The binder covered a mixed surface on a HIT family protein from Actinomycetes: a hydrophobic patch of leucine, valine and methionine, together with helices and loops offering charged side chains and exposed backbone.

Target sequence: MSETGNEAAHCSICELKATTPDESVVYSDDLWTVMLVLDVPGWFMITANRHSDDWLWGMSEQESSTLGPLIHRVSLAARGEADAERVYLMGFGEKMQHLHFMLLGRSGSTSAELRGPGLLAHAPELADRSEAFRVGARMRARLASVS

Starting sequence of the 94-residue minibinder: SKKKSDVEIIDEFIEEFAEKLKKGEMNEDTLKKLFERFMKKISKKWGVKIDPDSPRFKRMWKLLKKWWKEFKDDPKAQIKAIKRFLLLILLLLD

Predicted starting complex, target first:
């Protein structure tokens, strides 16, 4: 009991979720939270609500069966609300094994030299907090209407 | 238990940041030194090379400065924003 609580208390994904303001959350259910990330319009992180240190090997049956549908819903919303010409889905779990996946709506206006697998590292060049929140609000409204 | 978690490393930064704000000692140079120390600790713990003089590091530093300046009139909000920024930086390094 206390050992598992200590592990969660040291998890940076758990801490990030705990410090995320409500207006940065675009979707939440019993298993998943989807939040704005790095102030880049159209960029999101899908995180499991449950803490684990097992990355993909510890994914529950419910997490496994619901993740694909959620990725699909968020991607469709990002195409419509964030001008996402492409969606990049990535997760590494090298240093943080709590289930988390970056879903980056890559807009058509993204400079060609920034595109591709290195896109995440260019967050400082792409950040626009006001626009990220405006897109987030549209995402939240759209994701709430698809019940 | 011998090595600090990422969250503990972040909290060390935040404790010193808050203390220097309280004493009126926070400025751009001090903030940069704190950030370099934080990144050095994370770099060592994660086994990755993150050079403070690299373009990548300079871009992260530029964004931290932007958040620090944006919240300059509300110390409680600034501390929260800086902590969230450091947690988000870990995503860039993972």
């Amino acid at each position: 009991m206390s050992e598992t609580g200590n592990e969660a208390a040291h998890c940076s994904i758990c801490e990030l979720k705990a410090t995320t303001p409500d207006e940065s959350v675009v979707y939440s259910d019993d298993l998943w939270t989807v939040m704005l990330v790095l102030d880049v319009p159209g960029w999101f992180m899908i995180t499991a609500n449950r803490h684990s240190d097992d990355w993909l090997w510890g994914m529950s049956e419910q997490e496994s069966s619901t993740l694909g549908p959620l990725i699909h819903r968020v991607s469709l919303a990002a195409r419509g609300e964030a001008d996402a010409e492409r969606v990049y889905l990535m997760g590494f779990g090298e240093k943080m094994q709590h289930l988390h996946f970056m879903l980056l709506g890559r807009s058509g206006s993204t400079s060609a030299e920034l595109r591709g697998p290195g896109l995440l590292a260019h967050a400082p060049e792409l950040a626009d907090r006001s626009e990220a929140f405006r897109v987030g609000a549209r995402m939240r409204a759209r994701l709430a209407s698809v019940s | 238990s011998k090595k600090k978690s990422d969250v503990e490393i972040i909290d060390e930064f935040i404790e010193e940041f808050a203390e220097k704000l309280k004493k009126g000692e926070m400025n751009e140079d001090t903030l940069k030194k704190l950030f370099e120390r934080f990144m050095k600790k994370i770099s060592k713990k994660w086994g990755v090379k993150i050079d403070p003089d690299s373009p990548r590091f300079k871009r992260m530093w530029k964004l931290l400065k932007k958040w620090w300046k944006e919240f300059k009139d509300d110390p409680k909000a600034q501390i929260k924003a800086i902590k969230r920024f450091l947690l988000l930086i870990l995503l860039l390094l993972d």

The binder's fourth helix laid L87, L88, L91 and L92 against target residues including L16, L38, M45, M102 and L120. Its first helix met the target around H10, its third reached target D39 and P124, and its terminal D94 hydrogen bonded to the backbone of target E94 and K95.

All structures here were computed rather than measured, so every effect on binding is a prediction. Each trial applied swaps to the template, meaning the best design up to that point.

## Trial 1: positions 73 and 77

Swapping D to G at position 73 and A to E at position 77 improved predicted binding. Neither position, one in a loop and the other in the fourth helix, touched the target consistently before or after. Elsewhere, binder K62, L63 and K66 gained contacts with target P124, A123 and A127, respectively, while binder R59 lost its salt bridge to target E125. The third helix may have settled differently, but direct contacts did not explain the gain. Both swaps entered the template.

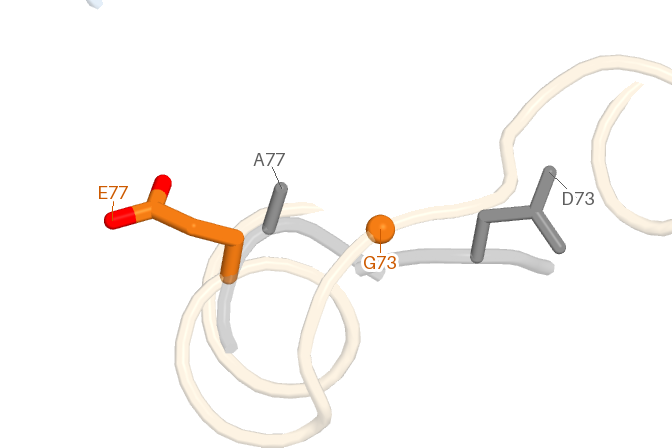
D to G at position 73 and A to E at position 77, with the old binder overlaid on the new pose, old side chains gray, new ones orange, and no target residue (blue in close-ups) near enough to draw. Each close-up shows one of several predicted models, with close polar atoms joined by dashes; the text goes by what most predictions agree on, which may be fewer bonds.

## Trial 2: positions 8 and 84

With E to G at position 8 and R to M at position 84, the design came out behind in the prediction. Binder R84, in the fourth helix, had hydrogen bonded to target T20 and the backbone of target L36. Methionine rested against target T20 and P21 but could not donate such bonds. Glycine gave up only a faint contact with target H10. The template was kept.

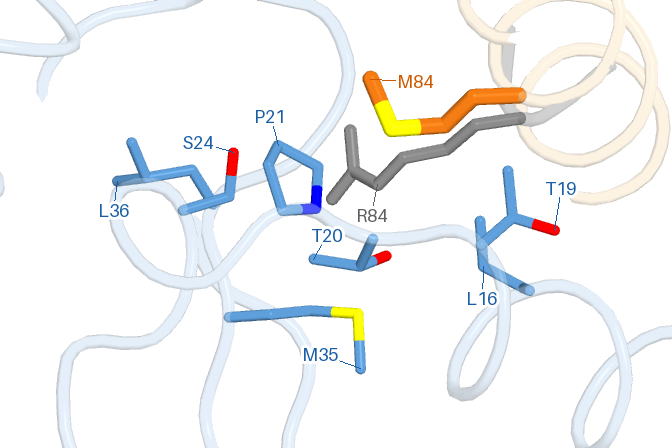
R to M at position 84, beside target T20, P21 and L36.

## Trial 3: positions 63 and 84

The pair L to I at position 63 and R to Y at position 84 was predicted to bind far worse. In the third helix, isoleucine retained target P124 but lost target A123. Tyrosine lay against target L16, T20 and P21 without arginine's hydrogen bonds. Either loss could have mattered, and neither swap was retained.

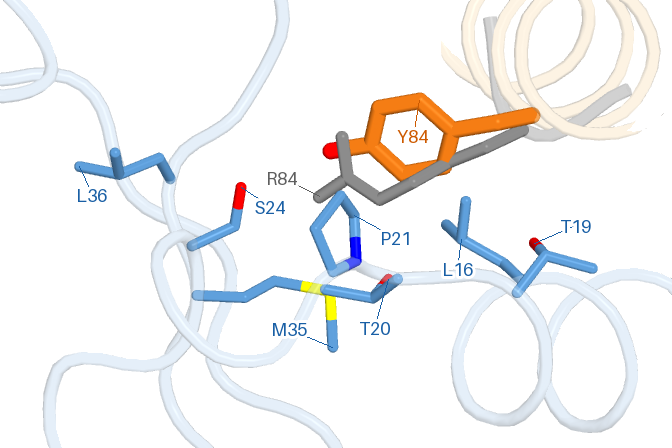
R to Y at position 84, among target L16, T20, P21 and L36.

## Trial 4: positions 8 and 80

Changing E to D at position 8 and K to Y at position 80 was computed to be unfavorable. Position 8 only grazed target H10 with either acid. Tyrosine preserved lysine's contact with target T19 and added a hydrogen bond to its backbone, so the contacts left the decline unexplained. The template stood.

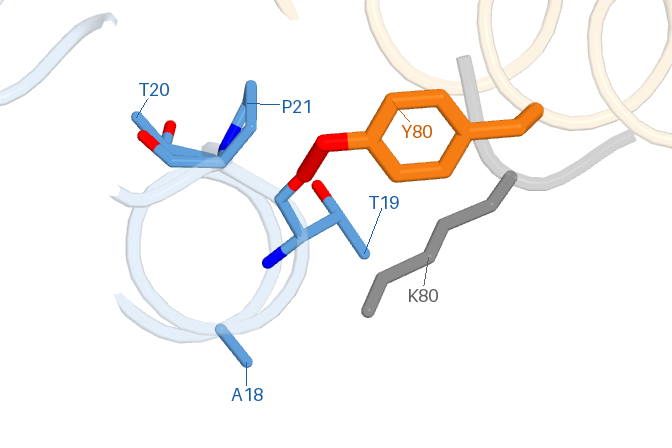
K to Y at position 80, near target A18, T19 and T20.

## Trial 5: positions 45 and 71

The design with K to A at position 45 and F to Y at position 71 came out ahead in the prediction. Position 45, in the second helix, had no lasting target contact in either form. Tyrosine, in the third helix, kept the ring against target R129 and added a hydrogen bond to target D39, while binder W67 gained contacts with target L38 and D39. A hydroxyl is a good partner for a carboxylate, making this a plausible explanation, although the swaps were not tested separately. Both joined the template.

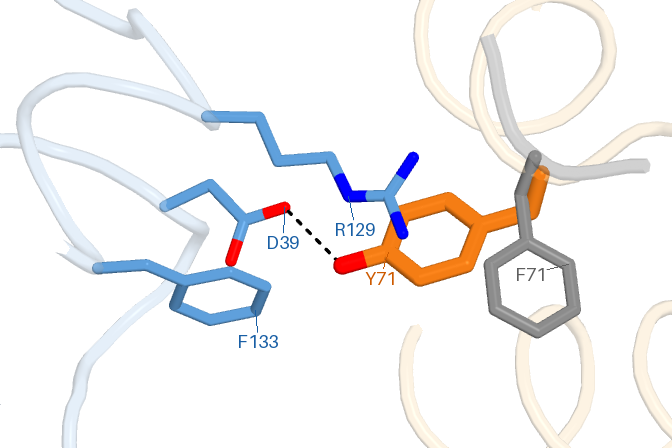
F to Y at position 71, with target D39, R129 and F133.

## Trial 6: positions 71 and 88

Swapping Y to V at position 71 and L to Q at position 88 greatly reduced predicted binding. Valine reached neither D39 nor R129 of the target. Binder L88 had nestled against target L16 and L38; glutamine lost the former and hydrogen bonded to the backbone of target V37. That bond may have been poor compensation for putting a polar amide on a hydrophobic patch. Both swaps were discarded.

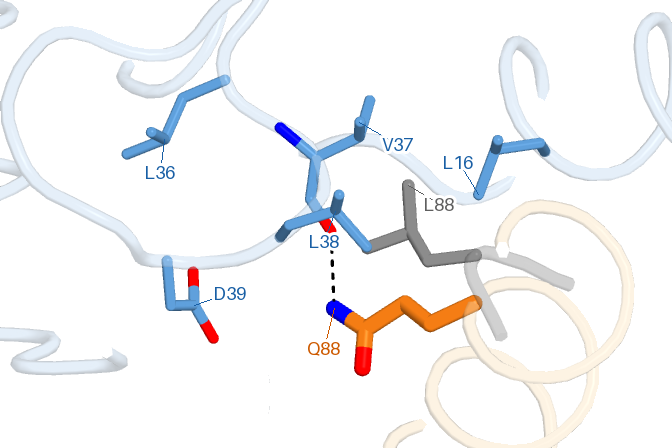
L to Q at position 88, beside target L16, V37 and L38.

## Trial 7: positions 71 and 84

Combining Y to V at position 71 with R to P at position 84 was computed to be strongly unfavorable. Valine again lost tyrosine's contacts. Proline touched target L38 and D39 instead of T20 and P21, suggesting a shifted pose. Lacking a backbone amide hydrogen, it may also have disturbed the fourth helix. The template was unchanged.

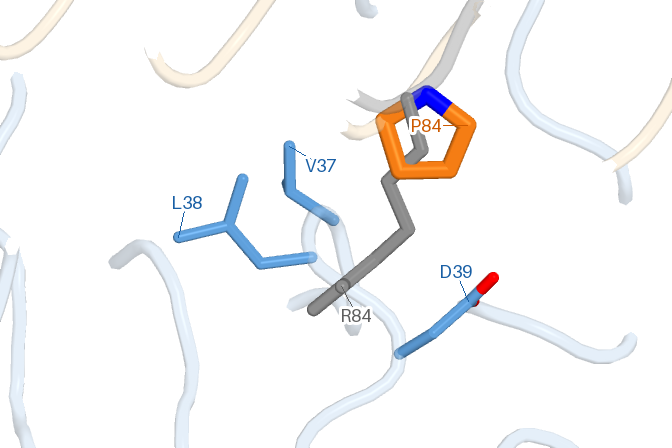
R to P at position 84, with the old binder overlaid on the new pose near target V37, L38 and D39.

## Trial 8: positions 8 and 63

With E to Q at position 8 and L to V at position 63, the binder was predicted to bind much more weakly. Glutamine only brushed target H10, where glutamate had made fuller contact. Valine kept target P124 but lost target L38, and binder W67 also left target L38 and D39. The shorter side chain may have been unable to span this surface. Neither swap was kept.

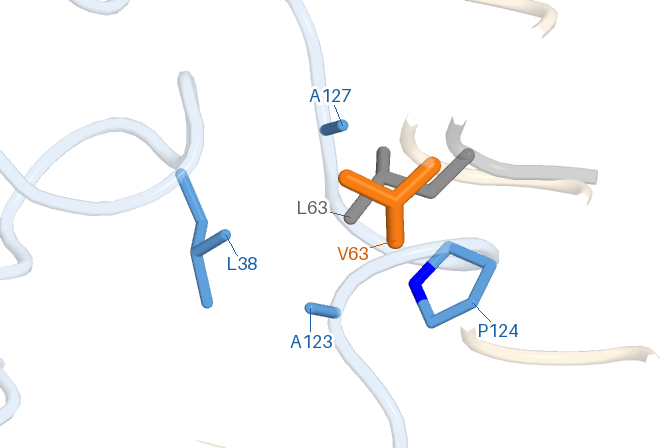
L to V at position 63, near target L38, A123 and P124.

## Trial 9: positions 63 and 83

The swaps L to I at position 63 and K to L at position 83 came out far behind in the prediction. Isoleucine, like valine, lost target L38, hinting that branching close to the backbone fitted poorly even at leucine's size. In the fourth helix, leucine exchanged lysine's salt bridge to target E15 for contact with target T19. The template remained in place.

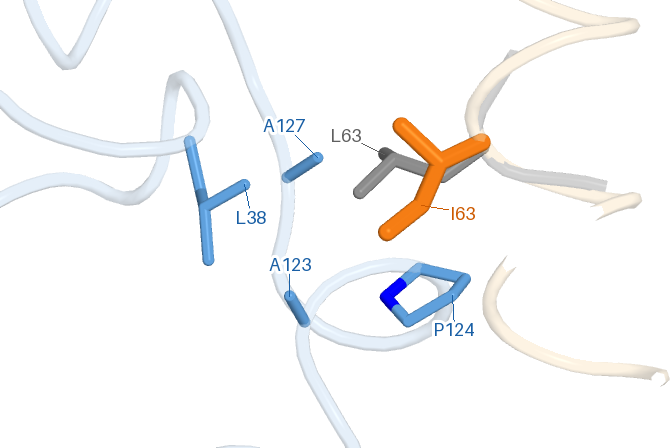
L to I at position 63, near target L38, P124 and A127.

## Trial 10: positions 62 and 70

Changing K to R at position 62 and E to V at position 70, both in the third helix, reduced predicted binding. Arginine added only a glancing contact with target E125. Valine removed a negative charge near target D39 and still touched target R129, but the backbone hydrogen bond with that arginine disappeared, as did the bond from binder Y71 to target D39. These losses may have outweighed any relief of repulsion. The pair was dropped.

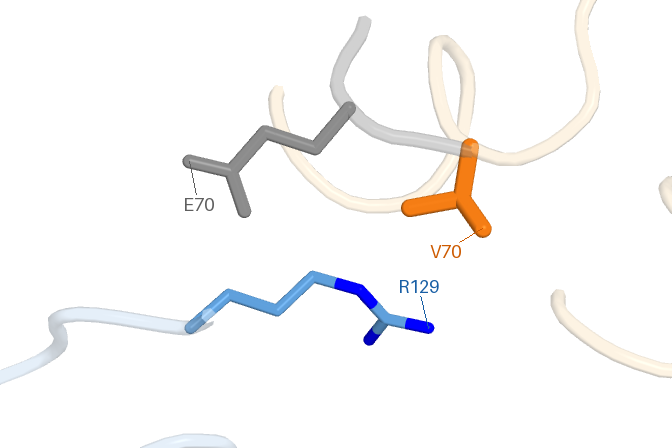
E to V at position 70, beside target R129.

## Trial 11: positions 88 and 92

A design carrying L to I at position 88 and L to A at position 92 was predicted to bind far worse. Isoleucine still met target L16 and L38. Alanine, however, scarcely reached target L38 and L120, which leucine had covered, and probably left hydrophobic space unfilled. Binder W67 also lost contacts, and the cost could not be assigned to one swap. The template was retained.

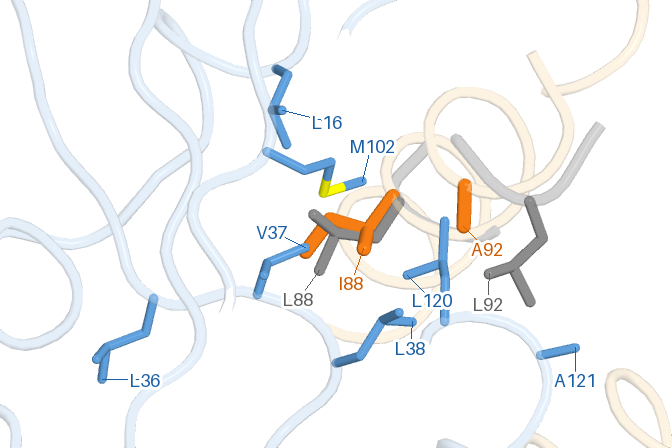
L to I at position 88 and L to A at position 92, with target L16, L38, M102 and L120.

## Trial 12: positions 84 and 94

Together, R to I at position 84 and D to S at position 94 sharply reduced predicted binding. Binder D94 had hydrogen bonded to target H100 and the target backbone from G93 to M96, a natural role for a carboxylate, which can accept several bonds at once. Serine merely touched target K95. Isoleucine, meanwhile, met target T19 in place of T20 and P21. Neither swap went forward.

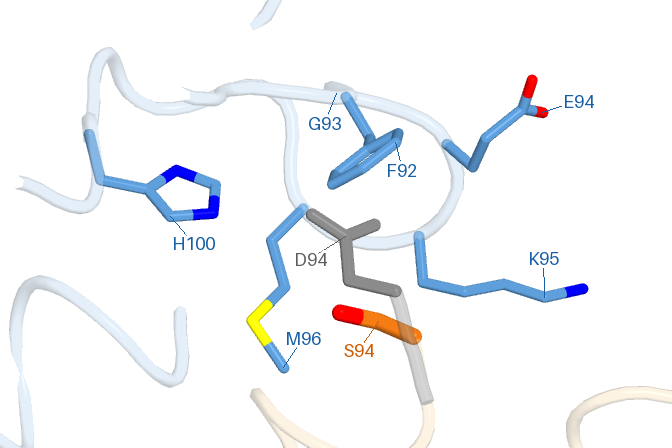
D to S at position 94, beside target G93, E94, K95, M96 and H100.

## Trial 13: positions 63 and 87

Swapping L to F at position 63 and L to F at position 87 left predicted binding about unchanged. Binder F63 kept target L38 and P124 and added A123 and A127, while binder F87 met target S12, E15 and L16, as leucine had. Both rings apparently fitted, but losses elsewhere, including the bond from binder D94 to the target M96 backbone, may have offset the gains. The template kept its leucines.

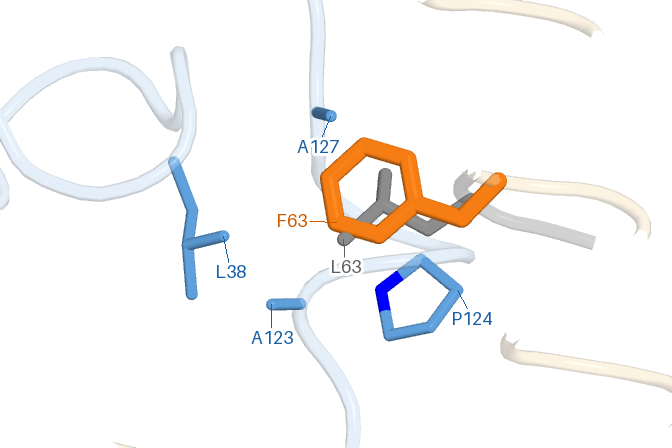
L to F at position 63, among target L38, A123, P124 and A127.

## Trial 14: positions 59 and 90

The combination of R to Y at position 59 and L to R at position 90 was computed to be highly unfavorable. Tyrosine, in the third helix, preserved the hydrogen bond to the target A121 backbone and the contact with target P124. Arginine, in the fourth, still touched target M96. These contacts explained little, though a charge may have suited that methionine less well than leucine did. The template stood.

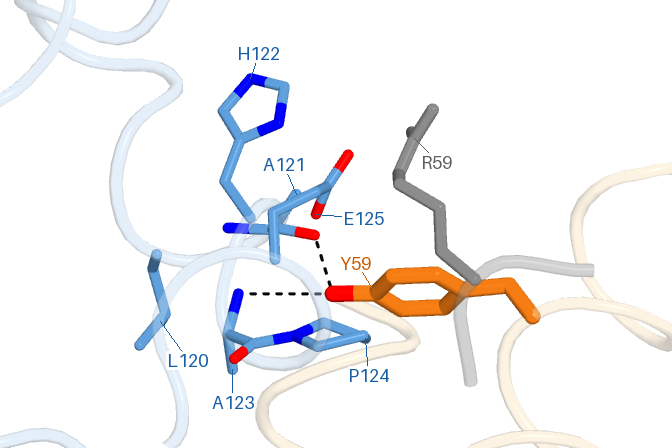
R to Y at position 59, near target A121, P124 and E125.

## Trial 15: positions 85 and 88

With F to Y at position 85 and L to I at position 88, the design fell far behind in the prediction. Binder F85 had rested on target L38, whereas tyrosine only skimmed target D39. Isoleucine met target V37 instead of L16 and L38. The fourth helix thus appeared to lose part of its hold on the hydrophobic patch, and both swaps were set aside.

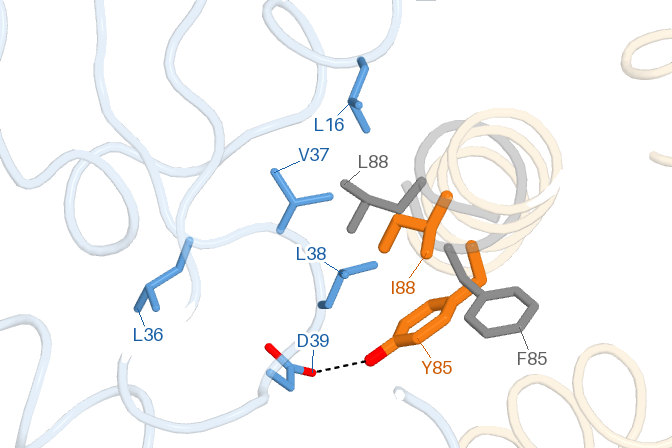
F to Y at position 85 and L to I at position 88, with target L16, V37, L38 and D39.

## Trial 16: positions 84 and 91

After R to E at position 84 and L to A at position 91, the binder was predicted to bind more weakly. Glutamate reversed the charge and made only faint contacts around target T20 and P21. Alanine retained target M45 but lost target M102. Thinner packing at both sites was a possible cause. The template was kept.

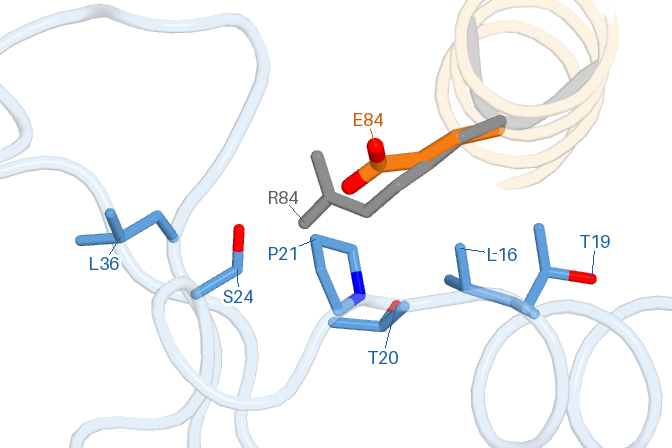
R to E at position 84, near target T19, T20, P21 and S24.

## Trial 17: positions 59 and 84

Pairing R to Y at position 59 with R to Q at position 84 greatly reduced predicted binding. This time tyrosine touched target A121 and P124 without the backbone hydrogen bond. Glutamine hydrogen bonded to target T20 but lost arginine's packing against target T20 and P21, suggesting that a polar tip alone might not replace the longer side chain. Neither swap was adopted.

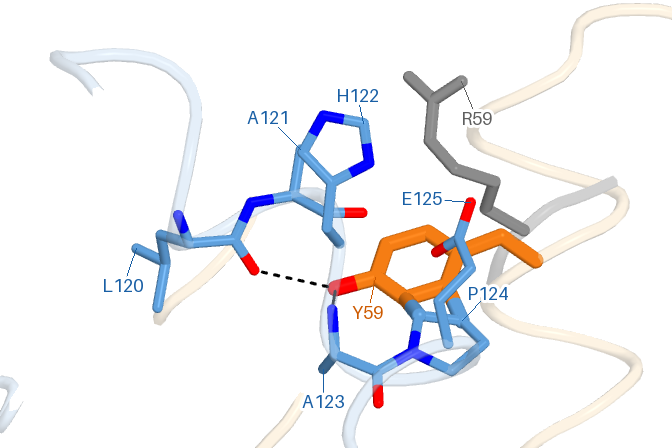
R to Y at position 59, beside target A121, A123 and P124.

## Trial 18: positions 6 and 84

The design with D to Q at position 6 and R to Y at position 84 was predicted to bind worse. In the first helix, glutamine touched target S12 but lost aspartate's hydrogen bond to it. Tyrosine added target L16 and T19 to the contacts at position 84, while binder W67 lost target L38 and D39. Broader local packing apparently failed to cover the losses, and the template stayed.

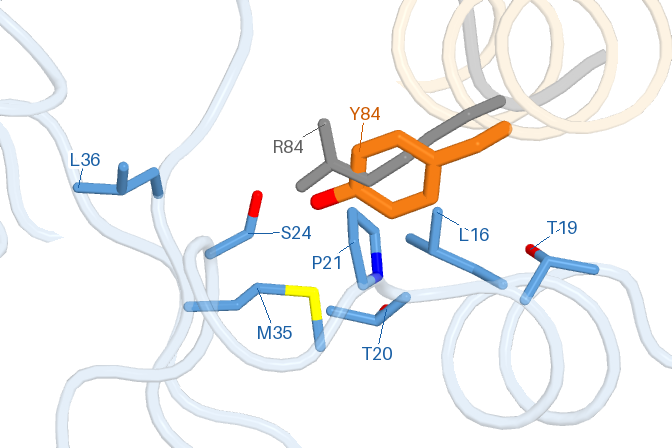
R to Y at position 84, among target L16, T19, T20 and P21.

## The resulting design

The best design was the template from trial 5, predicted to bind far better than the start. It carried D to G at position 73, A to E at position 77, K to A at position 45 and F to Y at position 71.

Final sequence: SKKKSDVEIIDEFIEEFAEKLKKGEMNEDTLKKLFERFMKKISKAWGVKIDPDSPRFKRMWKLLKKWWKEYKGDPKEQIKAIKRFLLLILLLLD

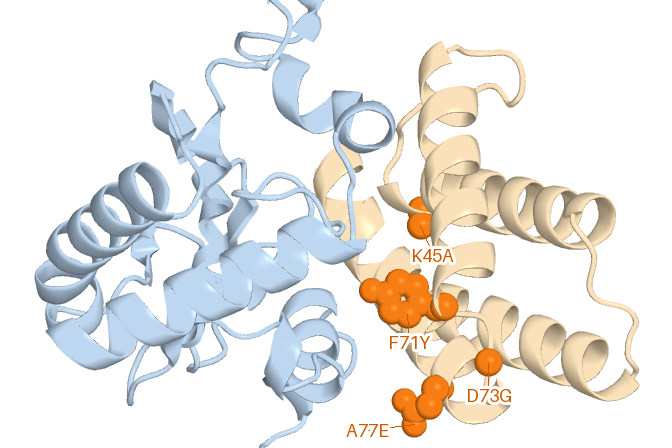
The final complex, with the target pale blue, the binder pale orange and side chains that differ from the start as orange spheres.

Because swaps came in pairs, preferences at single positions remained inferences. The predictions favored a hydrophobic face on the binder's fourth helix, with F85, L88, L90, L91 and L92 covering target L16, L38, M45, M96, M102 and L120. Binder position 63 suited a side chain spanning target L38 and P124, and phenylalanine was tolerated in place of leucine there and at position 87.

Around that core, the predictions favored specific polar partners: binder Y71 for target D39, binder K83 for target E15, binder D6 for target S12, and binder D94 for target H100 and the nearby loop backbone. They also favored keeping the binder's R59, E70 and especially R84, since every design replacing that arginine came out behind. The changes to avoid, on this computed evidence, were valine or isoleucine at position 63, isoleucine or glutamine at 88, alanine at 91 or 92, arginine at 90, and side chains too short to maintain the hydrogen bonds at 71 and 94.